# Shaping an antibody interface against a RelE/StbE toxin

Target, a RelE/StbE family mRNA interferase toxin from Candidatus Uhrbacteria: MYVIVPSKRFRRQVKQLRKADSKLLDQLNGAIETLRLGKTLPRQNNDHSLMGSMRKFRECHIAPDWLLIYRKDEKVLLLELTATGTHTKLFD

Starting antibody Fv: VH: EVQLQESGAELMKPGASVKISCKATGYSFSSSNIEWIKQRPGHSLEWIGEINASYEYTYYNEKVKGKVTFTADASSNTAYMQLSSLTSEDSAVYYCARIPPAESYWGQGTTLTVSS VL: DIELTQSPATLSVTPGDSVSLSCRASQSIGDNLHWYQQKSHESPRLLIKYASTLQSGIPSRFSGSGSGTDFTLSINSVETEDFGVYFCQQNKGVPFTFGGGTKLDIK

The predicted pose of the binder on its target:
């Protein structure tokens, strides 16, 4: 079991997602619950490490163009929720 | 078995504040929203807002801005709603609930009576 | 805010009748419409989510249909335990809103 630690950025973004799309938020919640339990995400989420200086972070696809950026600290069982949004809003 | 257990009925004077609790058992509320819903006698249901303890956000209906504050204690699996500056218009049954897309569970309701 | 208008306000029927309850949204909400039953002195109970998905433990005489702005809850052959108030609720956008309710009474 991991303890969830949301970033300020994630809190703002998930609140906006709640406003815009309740079904997508439910998909996000399901993925986060899977991660909190220490389980592997299904293949369709395309869960993978980021590159370069961000290689401690992972990204997964909640929907084709909706991502969750997160980091697990396995030593202290923390699930850090870094950001969520479209690829453009998160990287460009 | 999932249950939402609310605190007991409250009789309050105008101008006071009250804090209603909602304890979840049978699941951790850490990854789902708790909704707060008001129902005055003979009236429909009114969504007050929600709290997500894990994501650490709240969302308030604009109609209750400044009246209501949500908090939560993840260690006790308990959500709270505080109403301030009570008036007779605040007399109602208050529910905590989970609603779609989540699986639906409702507290038993907390009756608040504000007597003048 | 997205308004939900339920009609009729009250519907008086004899057990065995079939009925339809209407909910109309002030703007398109897709299938983001849910139906609840509330009996006297009880919490609401979810019957149908997402317009047409019958919830576990709800009798098959209940069904839901519609999308966009017009939604219907149907009860085929009403039973005495079905009397109460029915609410629709939307979760397309915040604030979430409920309809005014339809009271189903025995004739």
């Amino acid at each position: 079991m991991y303890v969830i630690v949301p970033s300020k950025r994630f809190r703002r973004q998930v609140k906006q997602l709640r406003k815009a799309d309740s079904k997508l938020l439910d998909q996000l919640n399901g993925a986060i619950e899977t991660l909190r339990l220490g389980k592997t995400l299904p293949r369709q989420n395309n869960d993978h490490s980021l590159m370069g200086s961000m290689r401690k972070f992972r990204e997964c696809h909640i929907a084709p163009d909706w991502l969750l950026i997160y980091r697990k600290d396995e030593k202290v069982l923390l699930l850090e929720l870094t950001a969520t949004g479209t690829h453009t809003k998160l990287f460009d | 078995e999932v249950q939402l257990q609310e605190s007991g009925a409250e009789l309050m004077k105008p101008g006071a504040s009250v804090k209603i609790s909602c304890k979840a058992t049978g699941y951790s509320f850490s990854s789902s929203n708790i909704e707060w819903i008001k129902q005055r006698p003979g009236h429909s249901l009114e969504w007050i807002g929600e709290i997500n303890a894990s994501y650490e956000y709240t969302y308030y209906n604009e109609k209750v801005k400044g009246k209501v504050t949500f908090t939560a204690d993840a260690s006790s699996n308990t959500a709270y709603m505080q109403l301030s500056s009570l008036t007779s218009e605040d007399s109602a049954v208050y529910y905590c609930a989970r609603i779609p897309p989540a699986e639906s569970y409702w507290g038993q309701g907390t009756t608040l009576t504000v007597s003048s | 805010d997205i308004e939900l208008t339920q009609s009729p306000a009250t519907l008086s029927v004899t057990p065995g009748d079939s009925v339809s309850l209407s909910c109309r949204a002030s703007q398109s909400i897709g299938d983001n419409l849910h139906w609840y039953q509330q009996k006297s002195h009880e919490s609401p109970r979810l019957l149908i989510k997402y317009a047409s998905t019958l919830q576990s433990g709800i009798p098959s005489r209940f069904s839901g249909s519609g999308s966009g702005t017009d939604f219907t809850l149907s009860i085929n052959s009403v039973e005495t335990e079905d009397f109460g108030v029915y609410f629709c609720q939307q979760n397309k956008g915040v604030p979430f809103t409920f309809g005014g309710g339809t009271k189903l009474d025995i004739k």

The site was largely helical, with hydrophobic F10, V14 and I32 alongside basic R11, K15, R18, K19 and K23; strand residues I4, P6 and L81 also contributed. Target residues carry no prefix, while H: and L: mark the antibody's heavy and light chains, each numbered sequentially. Every structure and every effect on binding came from computation rather than experiment. Each variant was compared with its parent, the best design up to that point.

## The heavy-chain loops and the hydrophobic patch

Binding under H:Y55->M with L:N91->T was predicted to be impaired. In CDR-H2, H:Y55 had nestled against F10, V14, N29, I32 and L81 and hydrogen-bonded to N29. Methionine lost L81 and that bond, whereas L:T91 in CDR-L3 preserved a backbone hydrogen bond with S22. This pointed toward the missing ring, although neither mutation was isolated.

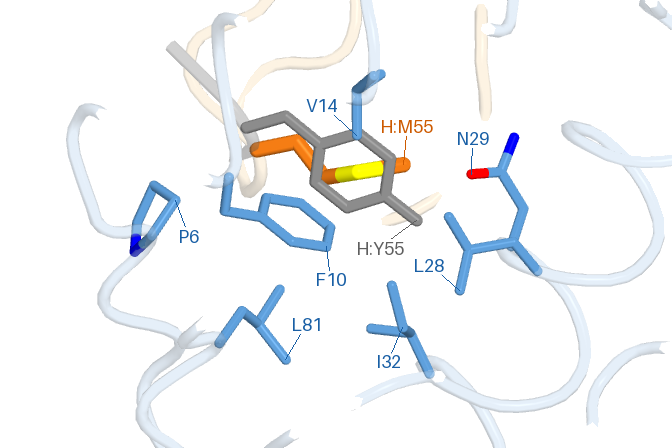
H:Y55->M beside F10, V14, N29, I32 and L81, with the old side chain gray, the new one orange and target residues blue. The close-ups each come from a single predicted structure, whose polar contacts are dashed; only those that persist from model to model count as bonds in the text.

The H:N33->R variant was expected to lose much of its affinity. This CDR-H1 asparagine had only grazed R18, and with arginine no reliable binding pose emerged. A long, positive side chain may have crowded and repelled R18.

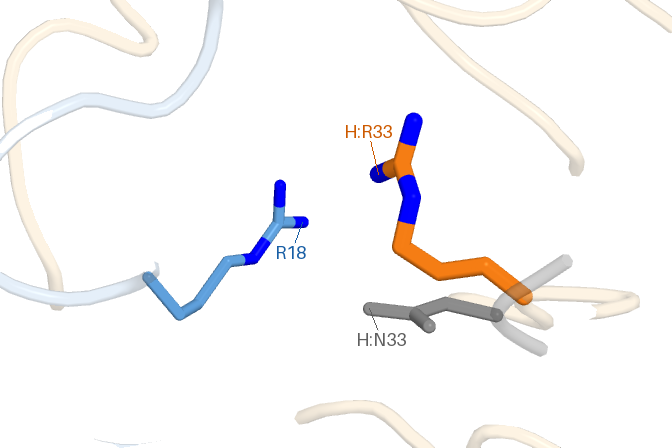
H:N33->R near target R18.

As a result of H:S54->G, predicted affinity was neither gained nor lost. The CDR-H2 serine had rested against I4, while glycine only brushed I4 and P6. That small contact apparently contributed little.

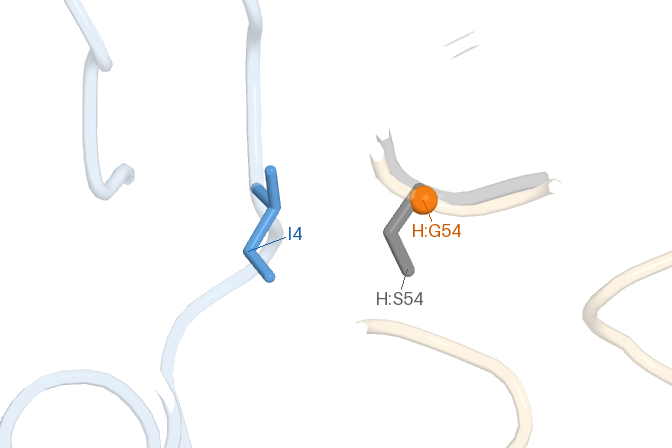
H:S54->G beside target I4.

Introducing H:Y55->F kept the modelled affinity about level. Phenylalanine retained F10, V14 and I32 and reached P6, but gave up L81 and N29, hydrogen bond included. The ring therefore seemed to matter more than the hydroxyl. The parent retained its tyrosine.

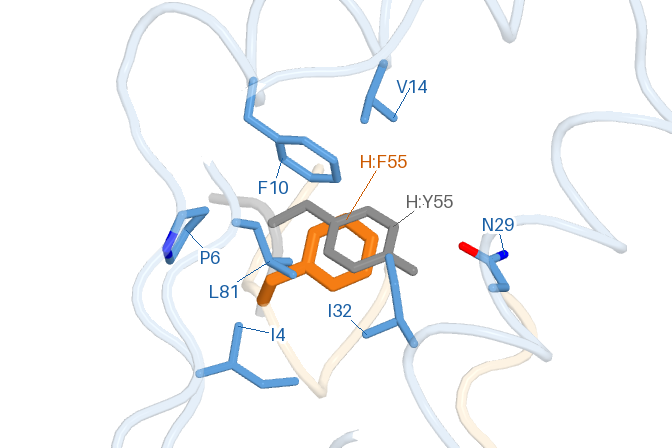
H:Y55->F among target P6, F10, V14, N29, I32 and L81.

With H:S31->H and L:G93->Y, computed binding held steady. In CDR-H1, serine's hydrogen bond to E33 gave way to glancing histidine contacts with N29 and E33. In CDR-L3, glycine had skimmed K19, and tyrosine found no lasting partner. Neither larger side chain engaged the target closely.

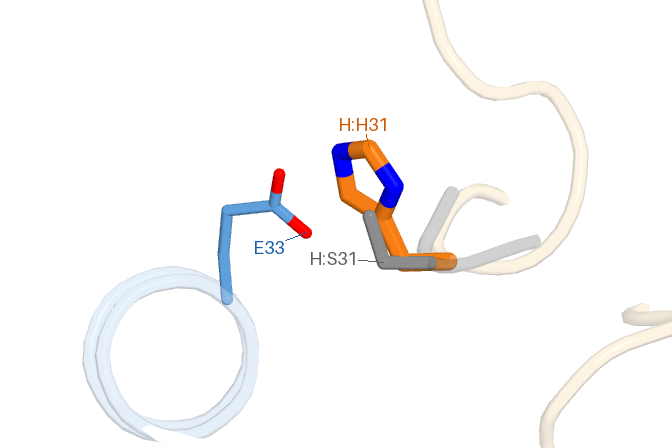
H:S31->H beside target E33.

## The light-chain loops and the polar contacts

The pairing of L:N91->F and L:G93->D was predicted to destabilize binding. The antibody adopted a different pose: L:F91 lay against M1 in place of the bond with S22, and L:D93 formed a salt bridge with K39. These contacts belonged to another arrangement and evidently did not compensate for leaving the original one.

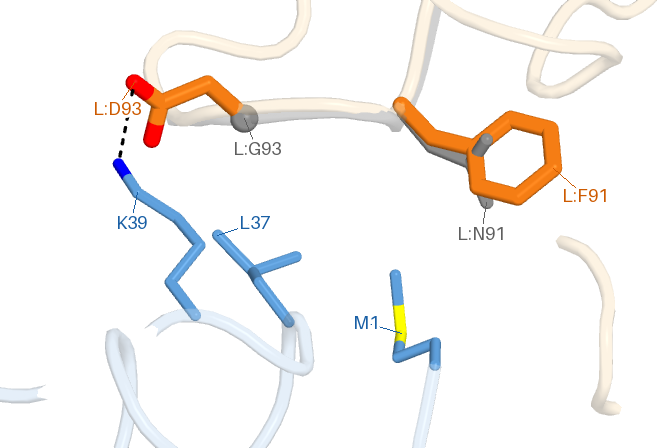
L:N91->F and L:G93->D with target M1, L37 and K39, the old binder laid onto the new pose.

Modelled binding under L:Y50->L was severely impaired. The CDR-L2 tyrosine had lain against K23, and the leucine variant could not be placed with confidence. An aromatic face can support a lysine's long chain and interact with its charge, a role that leucine probably filled poorly.

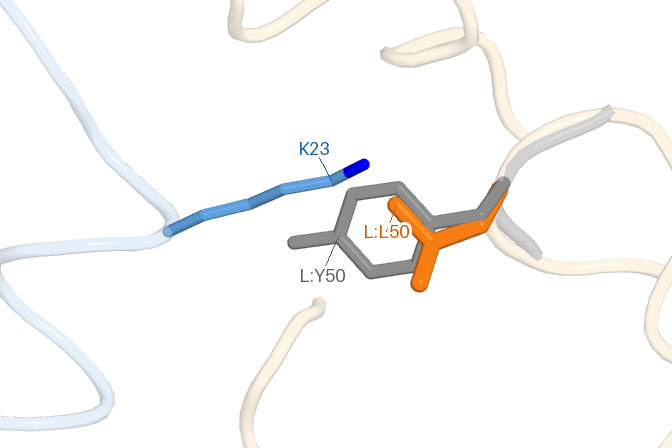
L:Y50->L near target K23, the variant laid onto the parent's pose.

The H:S31->G variant was expected to keep the parent's affinity. The hydrogen bond to E33 disappeared, and glycine made a backbone hydrogen bond with N29. As in the histidine variant, the serine's bond appeared dispensable.

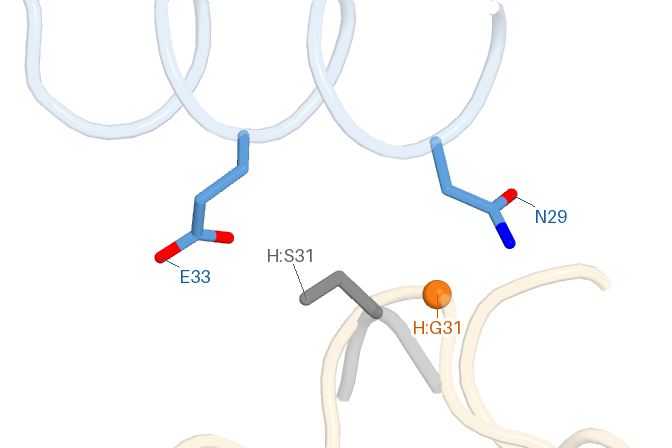
H:S31->G beside target N29 and E33.

As a result of H:E56->D with L:Y50->Q, predicted affinity fell sharply. H:E56 in CDR-H2 had contacted P6 and formed a salt bridge with R11, while L:Y50 had supported K23. No dependable pose remained. The shorter aspartate might have struggled to reach R11, but replacing L:Y50 had already proved costly alone, so the aspartate's share was unknown.

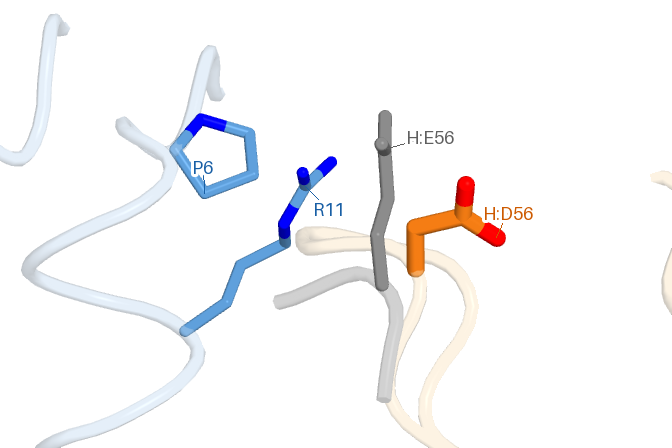
H:E56->D near target P6 and R11, the variant laid onto the parent's pose.

## CDR-H2 around F10 and V14

Introducing H:Y55->L lowered the computed affinity. Of the tyrosine's partners, leucine kept only F10. Hydrophobicity alone seemed insufficient, since this short, branched side chain did not span the patch as the aromatic rings had.

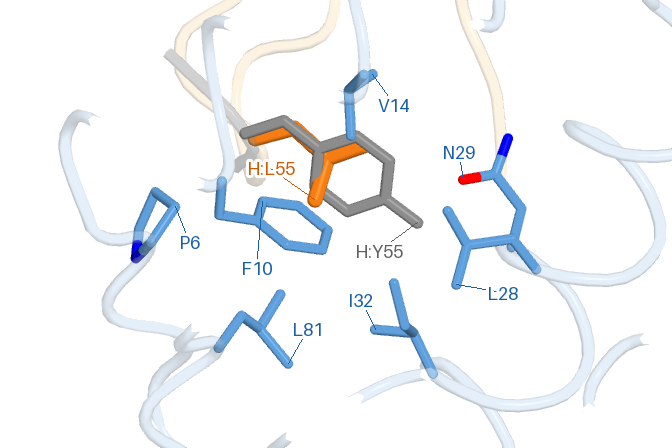
H:Y55->L among target F10, V14, N29, I32 and L81.

With H:S30->G and H:Y57->R, predicted binding weakened. Position H:30 in CDR-H1 remained peripheral, exchanging faint contacts with I4 and R36 for faint ones with E33 and R36. H:Y57 had covered V14, which arginine scarcely reached, and H:Y55 shifted from I32 and L81 toward P6 and R11. Replacing a ring with a positive charge on this basic surface was a plausible cause, though not separately tested.

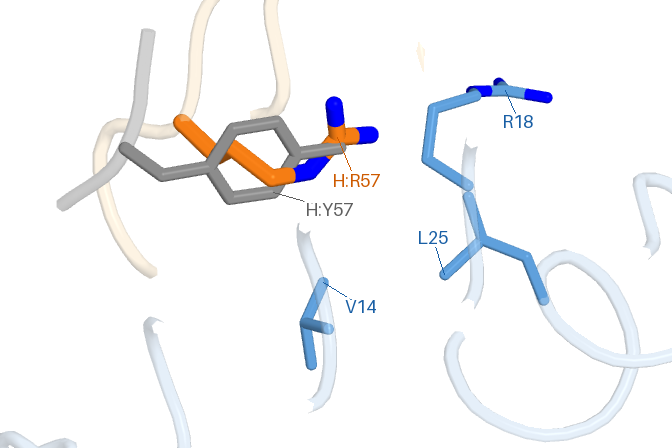
H:Y57->R near target V14, R18 and L25.

## CDR-L3 beside R18 and S22

L:N91->S was predicted to stabilize binding, and this variant became the parent. Serine gave up the backbone hydrogen bond and only lightly met S22, but L:F96 now leaned on S22 and H:P101 in CDR-H3 on K23. The smaller side chain may have let its neighbors settle closer; its own contacts did not explain the gain.

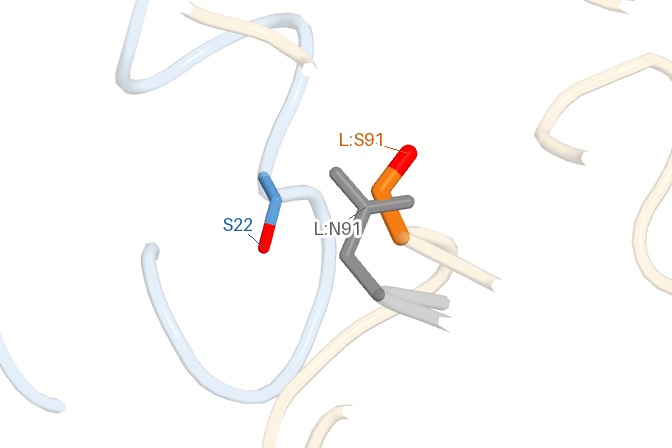
L:N91->S beside target S22.

Computed binding under H:T58->S with L:S91->E was improved, and both mutations were carried forward. H:S58 preserved threonine's backbone hydrogen bond with K15. L:E91 formed a salt bridge with R18 and a hydrogen bond with S22, joining H:E35 and H:E50, which already paired with that arginine. H:Y57 gained contact with K15 and R18, while H:P101 left K23 and L:V94 left R18. The added salt bridge was the likeliest explanation, but credit could not be divided between the mutations.

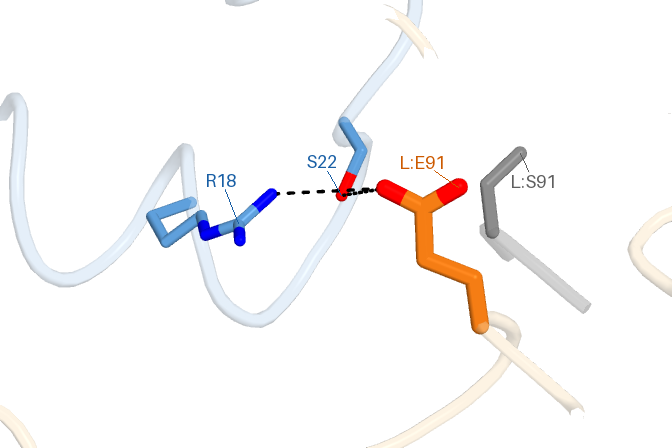
L:S91->E with target R18 and S22.

## The CDR1 loops and the N29–I32 surface

The variant combining H:N33->L and L:D31->S was expected to lose affinity. Leucine, like asparagine, only grazed R18. In CDR-L1, serine could not maintain the aspartate's salt bridge with K23, the clearest loss, although leucine may also have been unwelcome beside a charged residue.

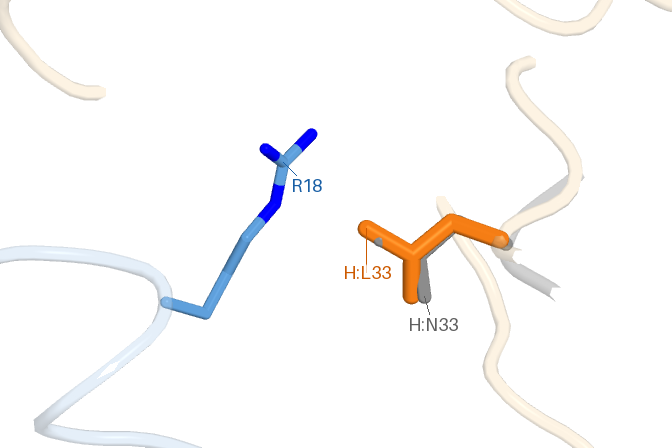
H:N33->L near target R18.

As a result of H:S31->L, predicted affinity was gained, and the mutation entered the parent. Serine by then made only marginal contact with E33, whereas leucine fitted against N29, I32 and E33. Nearby H:F29 also engaged E33 and R36, while H:E50 lost some packing against R18 but kept its salt bridge. Leucine apparently extended the hydrophobic interface over I32, which neither histidine nor glycine had done.

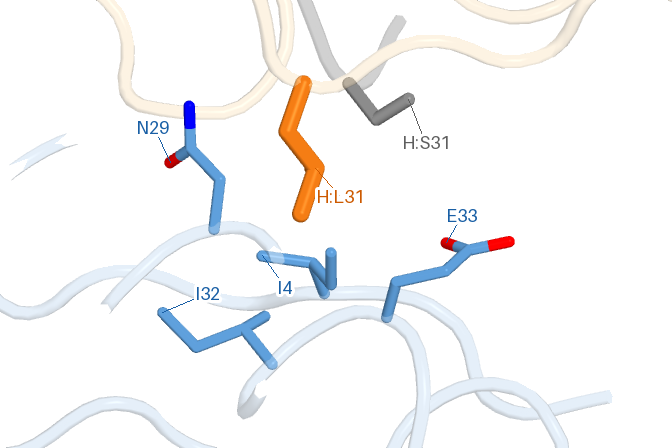
H:S31->L against target N29, I32 and E33.

Introducing H:Y55->T greatly lowered the modelled affinity. Threonine retained only F10, H:L31 lost N29, and H:F29 withdrew from E33 and R36. New contacts around R18, S22 and K23 did not compensate. A small, polar side chain probably left the patch underfilled and loosened the neighboring CDR-H1 as well.

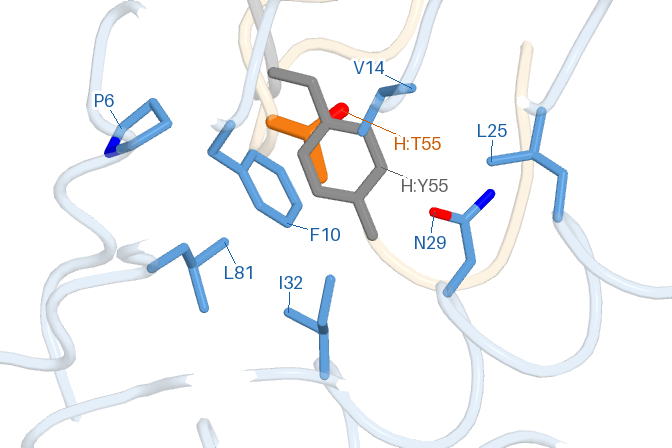
H:Y55->T among target F10, V14, N29, I32 and L81.

## What this target wants from a binder

The best design carried H:S31->L, H:T58->S and L:N91->E. It was predicted to bind far better than the starting antibody, with a confidently modelled interface.

Its sequence: VH: EVQLQESGAELMKPGASVKISCKATGYSFSLSNIEWIKQRPGHSLEWIGEINASYEYSYYNEKVKGKVTFTADASSNTAYMQLSSLTSEDSAVYYCARIPPAESYWGQGTTLTVSS VL: DIELTQSPATLSVTPGDSVSLSCRASQSIGDNLHWYQQKSHESPRLLIKYASTLQSGIPSRFSGSGSGTDFTLSINSVETEDFGVYFCQQEKGVPFTFGGGTKLDIK

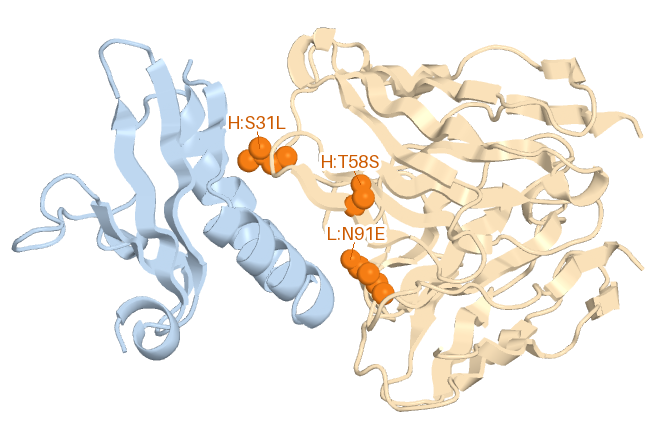
The final complex, with the target pale blue, the binder pale orange and side chains that differ from the start shown as orange spheres.

The predictions favored an aromatic ring at H:55, either tyrosine or phenylalanine, across F10, V14 and I32, with leucine at H:31 extending that coverage. They favored acidic partners for the basic residues: H:E35, H:E50 and L:E91 at R18, H:E56 at R11, and L:D31 at K23. Tyrosines belonged in the same picture, L:Y50 against K23 and H:Y57 over V14, K15 and R18. Support for H:E56, H:Y57, L:D31 and L:E91 came from paired mutations, and H:E35 and H:E50 were never varied.

The predictions argued against nonaromatic replacements at H:55 or L:50 and against arginine near R18. Less certainly, they disfavored the bulky L:F91 combined with L:D93. Small residues were tolerated at H:31 and H:54, but the preferred surface filled the hydrophobic patch and met the neighboring positive charges with carboxylates and aromatic faces.